A nanobody against a bacterial lumazine-binding protein

The target was a bacterial lumazine-binding protein, or possibly one domain of it: MHHSSTNDDIAAIQQAALDYLESQHNLDPAQMQRSIHPRMVKRTFWTHRGTGKQYLREASAEEMILLAASYNRDGDKFPATPRKTVEILDVQASVASVKLTADEWIDYMHLVKINDQWTVINVLWAYHDQDLHR

The starting binder was a nanobody (VHH): QVKLQESGGGLVQPGGSLRLSCASSVPIDDLSTMGWYRQAPGKQRELVAGILFQDVEAYADSVKGRFTISRDDAKNTVFLQMNSLTTEDTAVYYCNAKDYDEETASDYWGQGTQVTVSS

Residues are numbered sequentially along each chain, without an antibody numbering scheme. All structures and outcomes here were computed, and none was checked by experiment.

The site had a helical part, where the target's Leu66, Leu67 and Tyr71 lay alongside the acidic Glu62 and Glu63, and a strand part that included His48, Tyr55, Leu56 and Arg57. In the starting model, the binder's CDR2 and nearby framework covered the helical part, while Lys98 of CDR3 paired with target Glu63. The binder's Asp30 and Tyr100 reached the strands. Each variant was made from the best design so far, the incumbent, and compared with it.

The first variant carried Q54E in CDR2, where the glutamine had only grazed target Trp46, Tyr55 and Arg57. The mutation was predicted to boost binding and was kept. Glu54 lay against target Tyr71 and Tyr127, hydrogen-bonded to both, and formed a salt bridge with Lys77. Elsewhere, binder Ser32 gained packing against target Arg57, and binder Val56 against Ser70. A carboxylate probably suited this spot because tyrosine hydroxyls and a lysine offer both hydrogen-bond donors and an opposite charge.

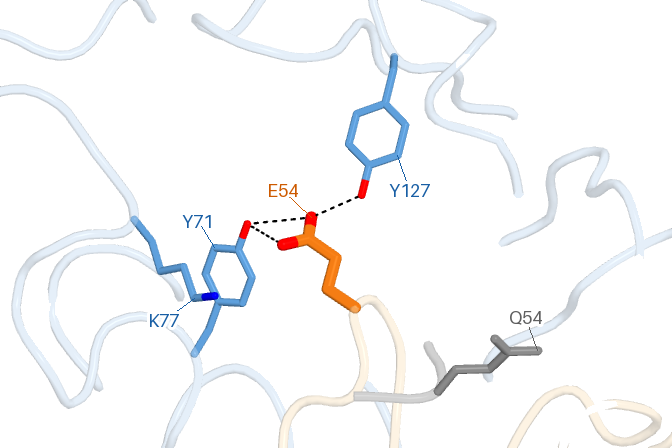
Q54E is shown with the old binder laid onto the new pose, the old side chain in gray, the new one in orange, and target Tyr71, Lys77 and Tyr127 in blue. Dashes in these pictures mark polar contacts in a single prediction; a bond that most other predictions lack is treated as absent in the text.

S32D in CDR1 was paired with L52H in CDR2. Ser32 had rested on target Arg57 and made a backbone hydrogen bond to it, while Leu52 had lain against Glu63, Leu66 and Leu67. The calculation strongly disfavored the pair, which was dropped. No reliable pose emerged. A polar imidazole may have been a poor partner for the target's leucines, but this variant could not separate the two mutations.

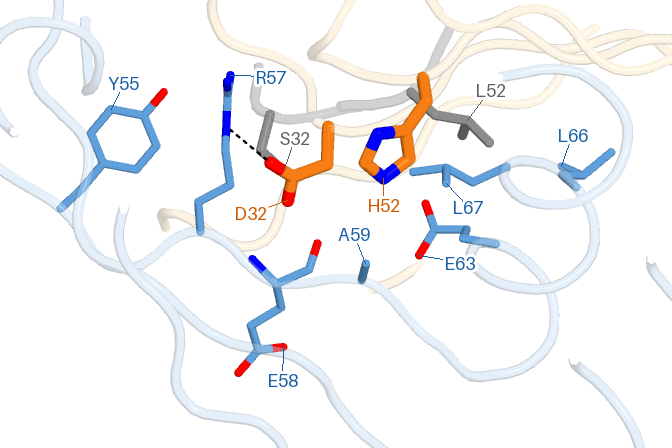
L52H and S32D are shown with target Tyr55, Arg57, Glu58, Ala59, Glu63, Leu66 and Leu67.

D29N and G50Y changed residues with only faint contacts, Asp29 of CDR1 with target His48 and Gly50 of CDR2 with target Leu66. Predicted binding was greatly reduced, and the incumbent stood. The binder could not be placed with confidence. One possibility is that a tyrosine ring found no room where glycine had been, although the lost charge at position 29 may also have mattered.

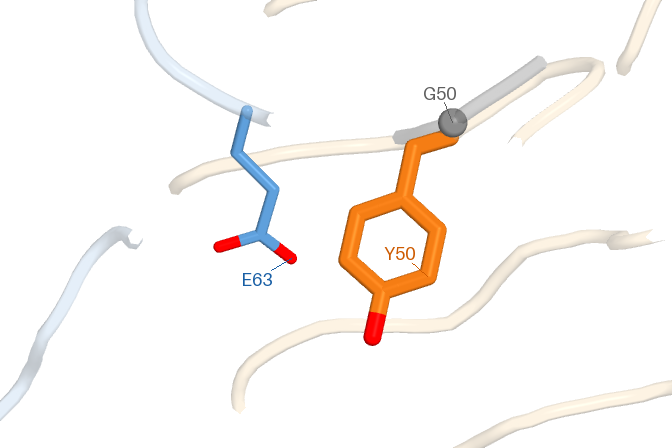
G50Y is shown with target Glu63.

L52K, made alone, replaced the binder leucine that touched target Glu63, Leu66 and Leu67. It underperformed badly in silico and was discarded. The binder adopted a different pose, in which Lys52 formed a salt bridge with Glu63 but met neither leucine. The ion pair apparently could not make up for the lost hydrophobic packing.

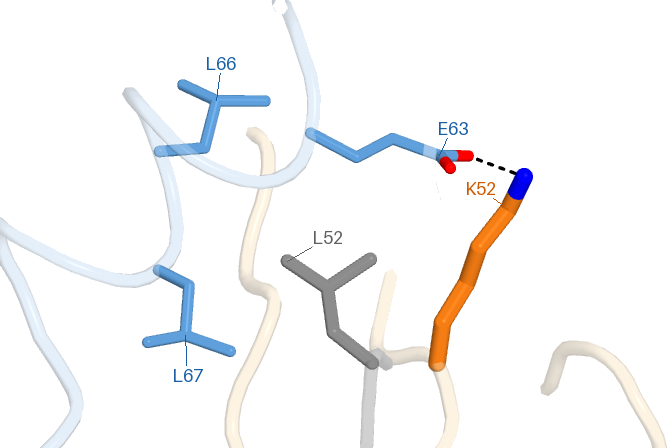
L52K is shown with target Glu63, Leu66 and Leu67.

The next variant combined L31I in CDR1 with Y100I in CDR3. Leu31 had no persistent contact with the target, whereas Tyr100 leaned on target Tyr55. This variant outperformed the incumbent in silico and replaced it. Ile100 packed against both His48 and Tyr55 of the target, Ile31 remained without a partner, and binder Ser32 lost its packing on Arg57. The compact, branched side chain may have fitted well against the two rings, though an indirect effect of Ile31 could not be excluded.

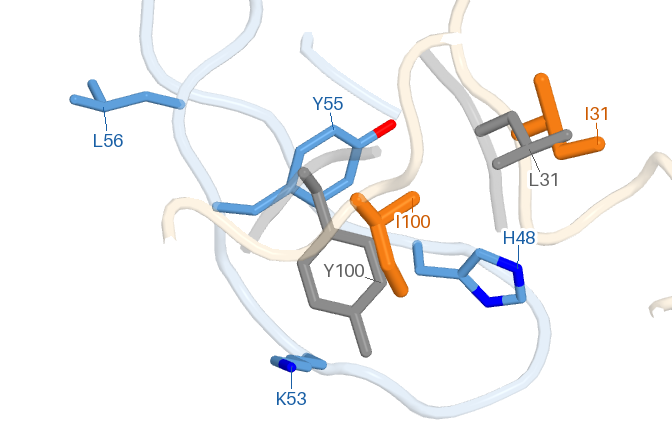
Y100I and L31I are shown with target His48, Lys53, Tyr55 and Leu56.

S32D was then tried with D99L in CDR3. Ser32 at this stage held only its backbone hydrogen bond to target Arg57, and Asp99 had no lasting contact. Predicted binding improved, and both mutations were carried forward. Asp32 formed a salt bridge with target Arg57 and a hydrogen bond with Tyr55, packing against both. Leu99 stayed off the target, but binder Glu103 gained a backbone-to-backbone hydrogen bond with target Leu56, and binder Ala105 settled against Tyr55. Either the new charge pair or a resettled CDR3 could have been responsible. In hindsight, L52H was the likelier cause of the earlier setback involving S32D.

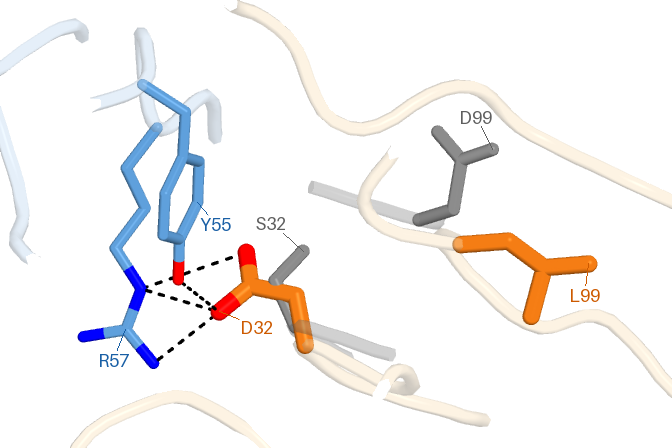
S32D and D99L are shown with target Tyr55 and Arg57.

F53P and I100T removed a CDR2 phenylalanine that touched target Leu67 and the isoleucine that lay against His48 and Tyr55. Together they were predicted to diminish binding and were not retained. Pro53 met target Arg57 instead of Leu67, while Thr100 kept the isoleucine's partners. Hydrogen bonds from binder Asp29 to target His48 and from binder Glu54 to Tyr71 disappeared, as did the packing of Asp32 on Arg57. Proline may have distorted CDR2, and threonine offered less nonpolar surface.

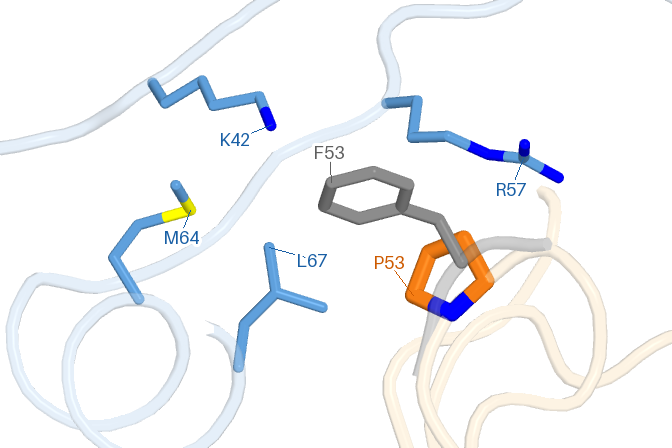
F53P is shown with target Lys42, Arg57, Met64 and Leu67.

D32E lengthened the acid that engaged target Tyr55 and Arg57, and the accompanying I100H replaced the side chain beside His48 and Tyr55. The variant was disfavored by the calculation and set aside. Glu32 kept the salt bridge but lost Tyr55, while His100 packed on both target rings and hydrogen-bonded to Tyr55. The binder's Asp29 and Asp30 lost their hydrogen bonds to His48, and Glu54 lost its bond to Tyr71. Accommodating the new side chains may have shifted the binder enough to loosen these other contacts.

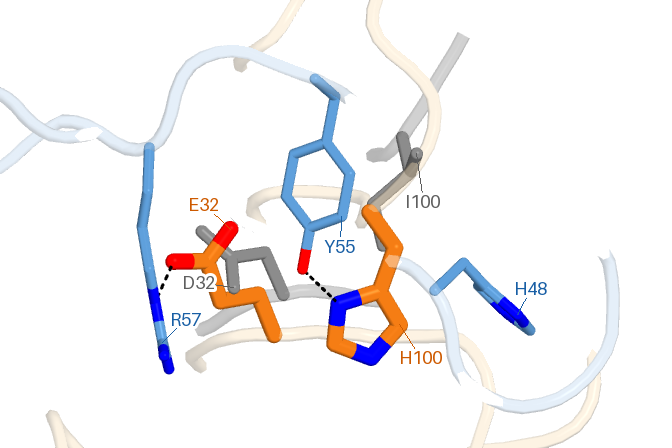
D32E and I100H are shown with target His48, Tyr55 and Arg57.

K98H and T104Q both lay in CDR3. Lys98 had formed a salt bridge with target Glu63, and Thr104 had brushed Tyr55 and Leu56. Predicted binding was reduced, so the incumbent remained. His98 made only a hydrogen bond to Glu63, Gln104 found no regular partner, and binder Ala105 left Tyr55. Because histidine is mostly uncharged at neutral pH, loss of the ion pair was a plausible cause, though it was not tested alone.

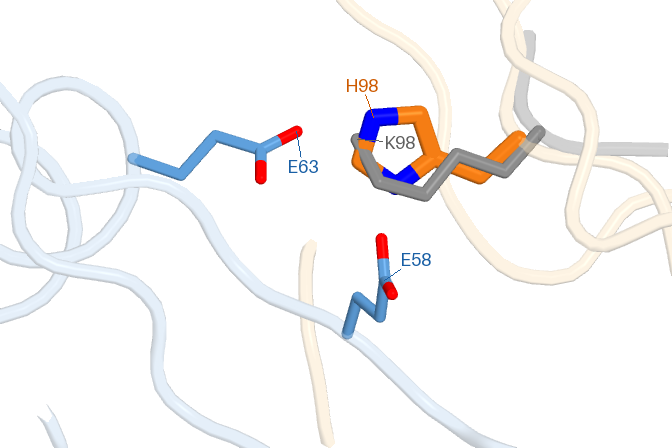
K98H is shown with target Glu58 and Glu63.

D30Y replaced a CDR1 aspartate that hydrogen-bonded to target His48. Predicted binding was essentially unchanged, and the aspartate stayed. Tyr30 packed against His48, suggesting that ring contact could stand in for the hydrogen bond. Binder Ala105 also gained a main-chain hydrogen bond with target Leu56, perhaps offset by the approach of binder Asp107 to the similarly charged Glu63.

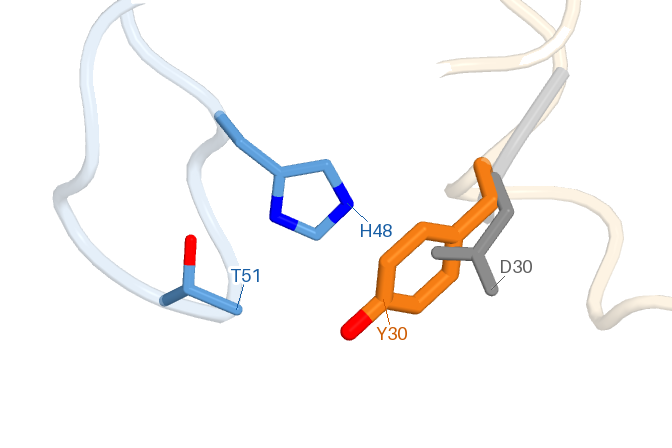
D30Y is shown with target His48 and Thr51.

E103Y and T104S altered neighbors in CDR3, the first bonded through its backbone to target Leu56 and the second skimming Tyr55 and Leu56. The calculation showed no clear preference, and neither was adopted. Both new residues behaved like the old ones, and binder Ala105 again gained a backbone bond with Leu56. A contact made by main-chain atoms would be expected to tolerate a very different side chain.

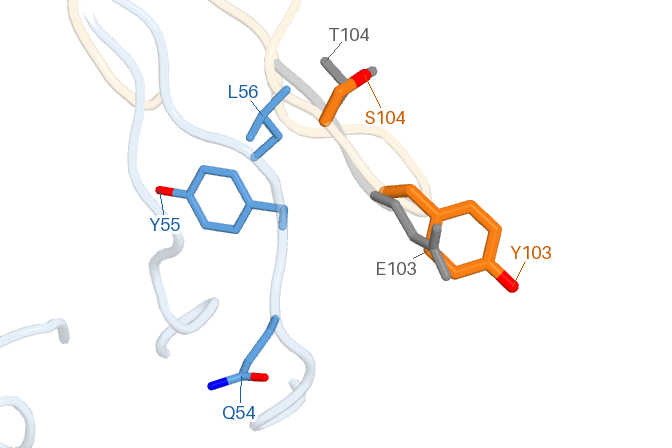
E103Y and T104S are shown with target Gln54, Tyr55 and Leu56.

V56I and A105T each added a little bulk. Val56 of CDR2 had sat against target Leu67, Ser70 and Tyr71, and Ala105 against Tyr55. The variant roughly matched the incumbent in silico and did not displace it. Both larger residues kept the same partners, while binder Glu54 lost contact with Tyr71. The extra atoms seemed to be tolerated without reaching anything new.

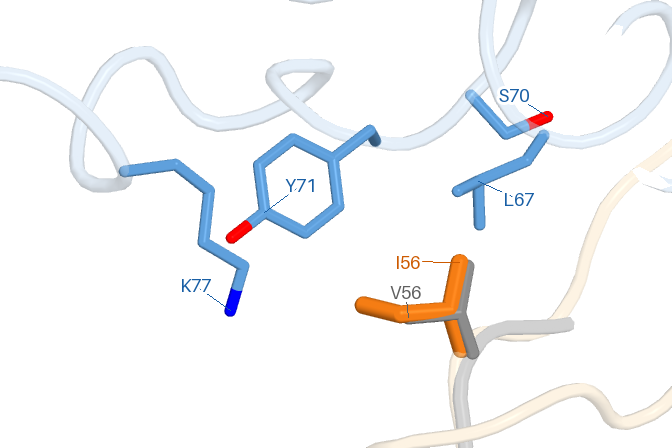
V56I is shown with target Leu67, Ser70, Tyr71 and Lys77.

E102A trimmed a CDR3 glutamate that had only glancing contact with the target's Gln54 and Tyr55. It was predicted to diminish binding and was rejected. Ala102 made no sustained contact, and binder Asp101 came to rest on target Lys53. The binder's Asp30, Asp32 and Glu54 lost hydrogen bonds to His48, Tyr55 and Tyr71, respectively. The glutamate's own contacts did not explain this result, which may have reflected loop shape or longer-range electrostatics.

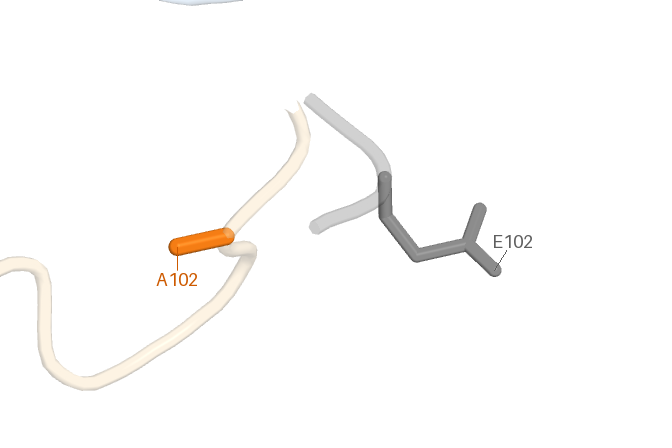
E102A is shown with the old binder laid onto the new pose and no target residue near enough to draw.

D32Y and I100Y put tyrosines in place of the aspartate at target Tyr55 and Arg57 and the isoleucine at His48 and Tyr55. Predicted binding stayed about level, and the incumbent was retained. Both rings preserved the earlier packing, with Tyr32 hydrogen-bonding to the backbone of target Glu58 and Tyr100 to target Thr51. Binder Lys98 also touched Glu58. The Arg57 salt bridge was lost, however, along with the backbone bonds of binder Asp29 and Glu103 and the packing of Ala105. Gains and losses appeared to cancel.

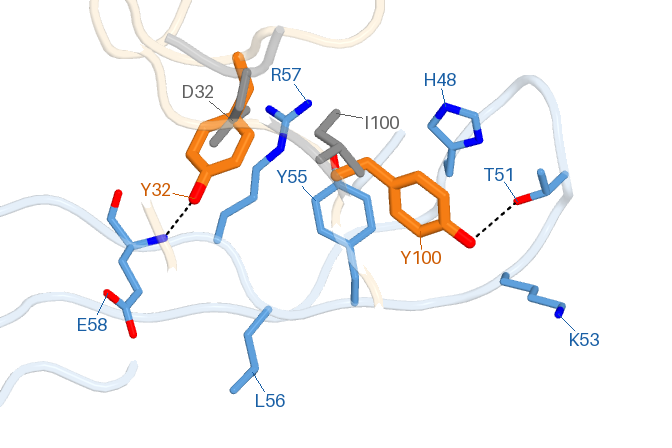
D32Y and I100Y are shown with target residues including His48, Thr51, Tyr55, Arg57 and Glu58.

L52R and V56F changed the CDR2 leucine on target Glu63, Leu66 and Leu67 and the valine on Leu67, Ser70 and Tyr71. The variant underperformed by a wide margin in silico and was dropped. Arg52 left the helix, hydrogen-bonded to the backbone of target Glu58, and lay against the likewise positive Arg57, which gained a salt bridge with binder Asp55. Phe56 kept only Leu67. Binder Glu54 lost Tyr71, and Asp30 lost its bond to His48. As with histidine and lysine, a polar residue at position 52 probably undermined the hydrophobic contact, although the bulk of Phe56 may have contributed.

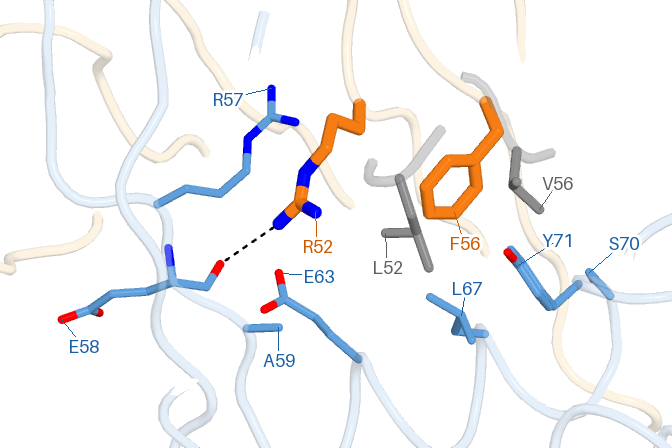
L52R and V56F are shown with target residues including Arg57, Glu58, Glu63, Leu67 and Tyr71.

T104I replaced the CDR3 threonine that lightly touched target Tyr55 and Leu56. It was neither favored nor disfavored by the calculation, and threonine was kept. Ile104 packed against Leu56, and binder Ala105 gained a backbone bond to the same residue. These gains may have been balanced by binder Asp32 losing its packing on Arg57 and binder Asp107 nearing the acidic Glu63.

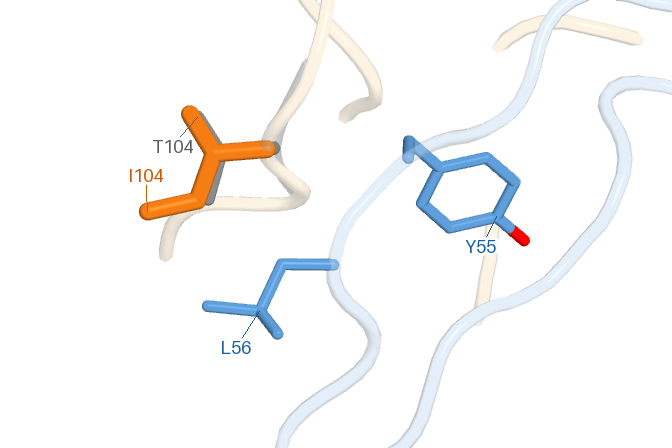
T104I is shown with target Tyr55 and Leu56.

G50E and Y59S were made together in CDR2, where Gly50 had scarcely reached target Leu66 and Tyr59 had made a backbone hydrogen bond to Ser70. Predicted binding was sharply reduced, leaving the incumbent in place. There was no dependable pose to interpret. Both variants that replaced Gly50 had fared this way, consistent with a lack of space there, but each carried a second mutation.

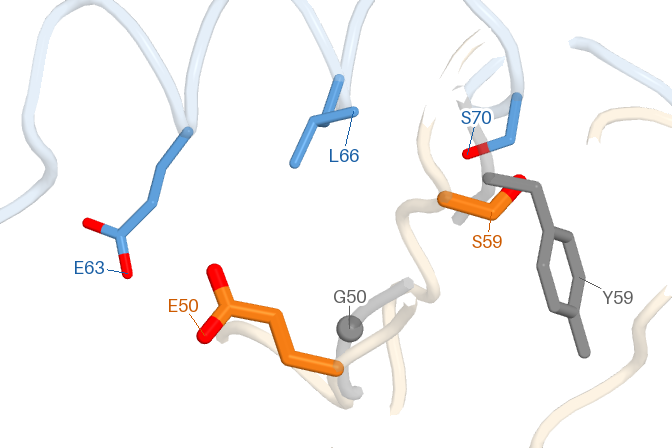
Y59S and G50E are shown with target Glu63, Leu66 and Ser70.

The best design overall carried L31I, S32D, Q54E, D99L and Y100I. It far outperformed the starting nanobody in silico, and its interface was modelled with confidence. Its sequence was: QVKLQESGGGLVQPGGSLRLSCASSVPIDDIDTMGWYRQAPGKQRELVAGILFEDVEAYADSVKGRFTISRDDAKNTVFLQMNSLTTEDTAVYYCNAKLIDEETASDYWGQGTQVTVSS

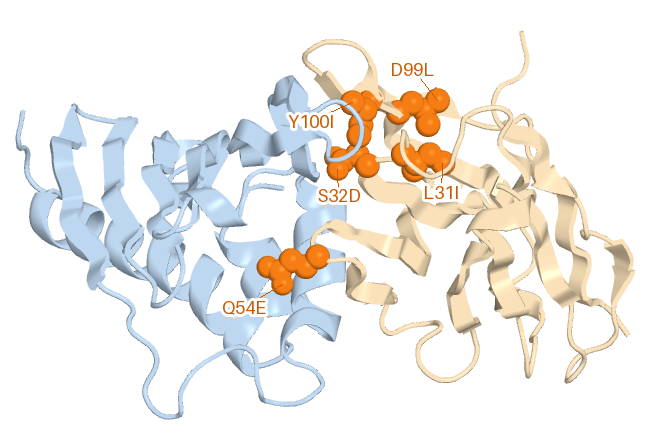
The whole final complex is shown with the target in pale blue, the binder in pale orange, and the side chains that differ from the start as orange spheres.

On the target's helical surface, the predictions favored a nonpolar cover for Leu66, Leu67 and Tyr71, supplied by binder Leu47, Leu52, Phe53, Val56 and Ala58. Around it they favored complementary polar groups, with a glutamate at binder position 54 for target Tyr71 and Tyr127 and a lysine at 98 for Glu63. On the strands, the preferred combination had an aspartate at 32 for target Tyr55 and Arg57 and an isoleucine at 100 for His48 and Tyr55, although tyrosines at both positions did about as well. Binder positions 30 and 103 to 105 tolerated the substitutions tried, and 56 accepted isoleucine.

The predictions argued most strongly against a polar or positive residue at binder position 52 and, with less certain attribution, against a large side chain at 50. They also disfavored trimming Glu102 to alanine, as well as the paired changes that brought proline to 53 with threonine to 100, glutamate to 32 with histidine to 100, or histidine to 98 with glutamine to 104. New polar contacts were favored only in designs that kept the hydrophobic cover intact.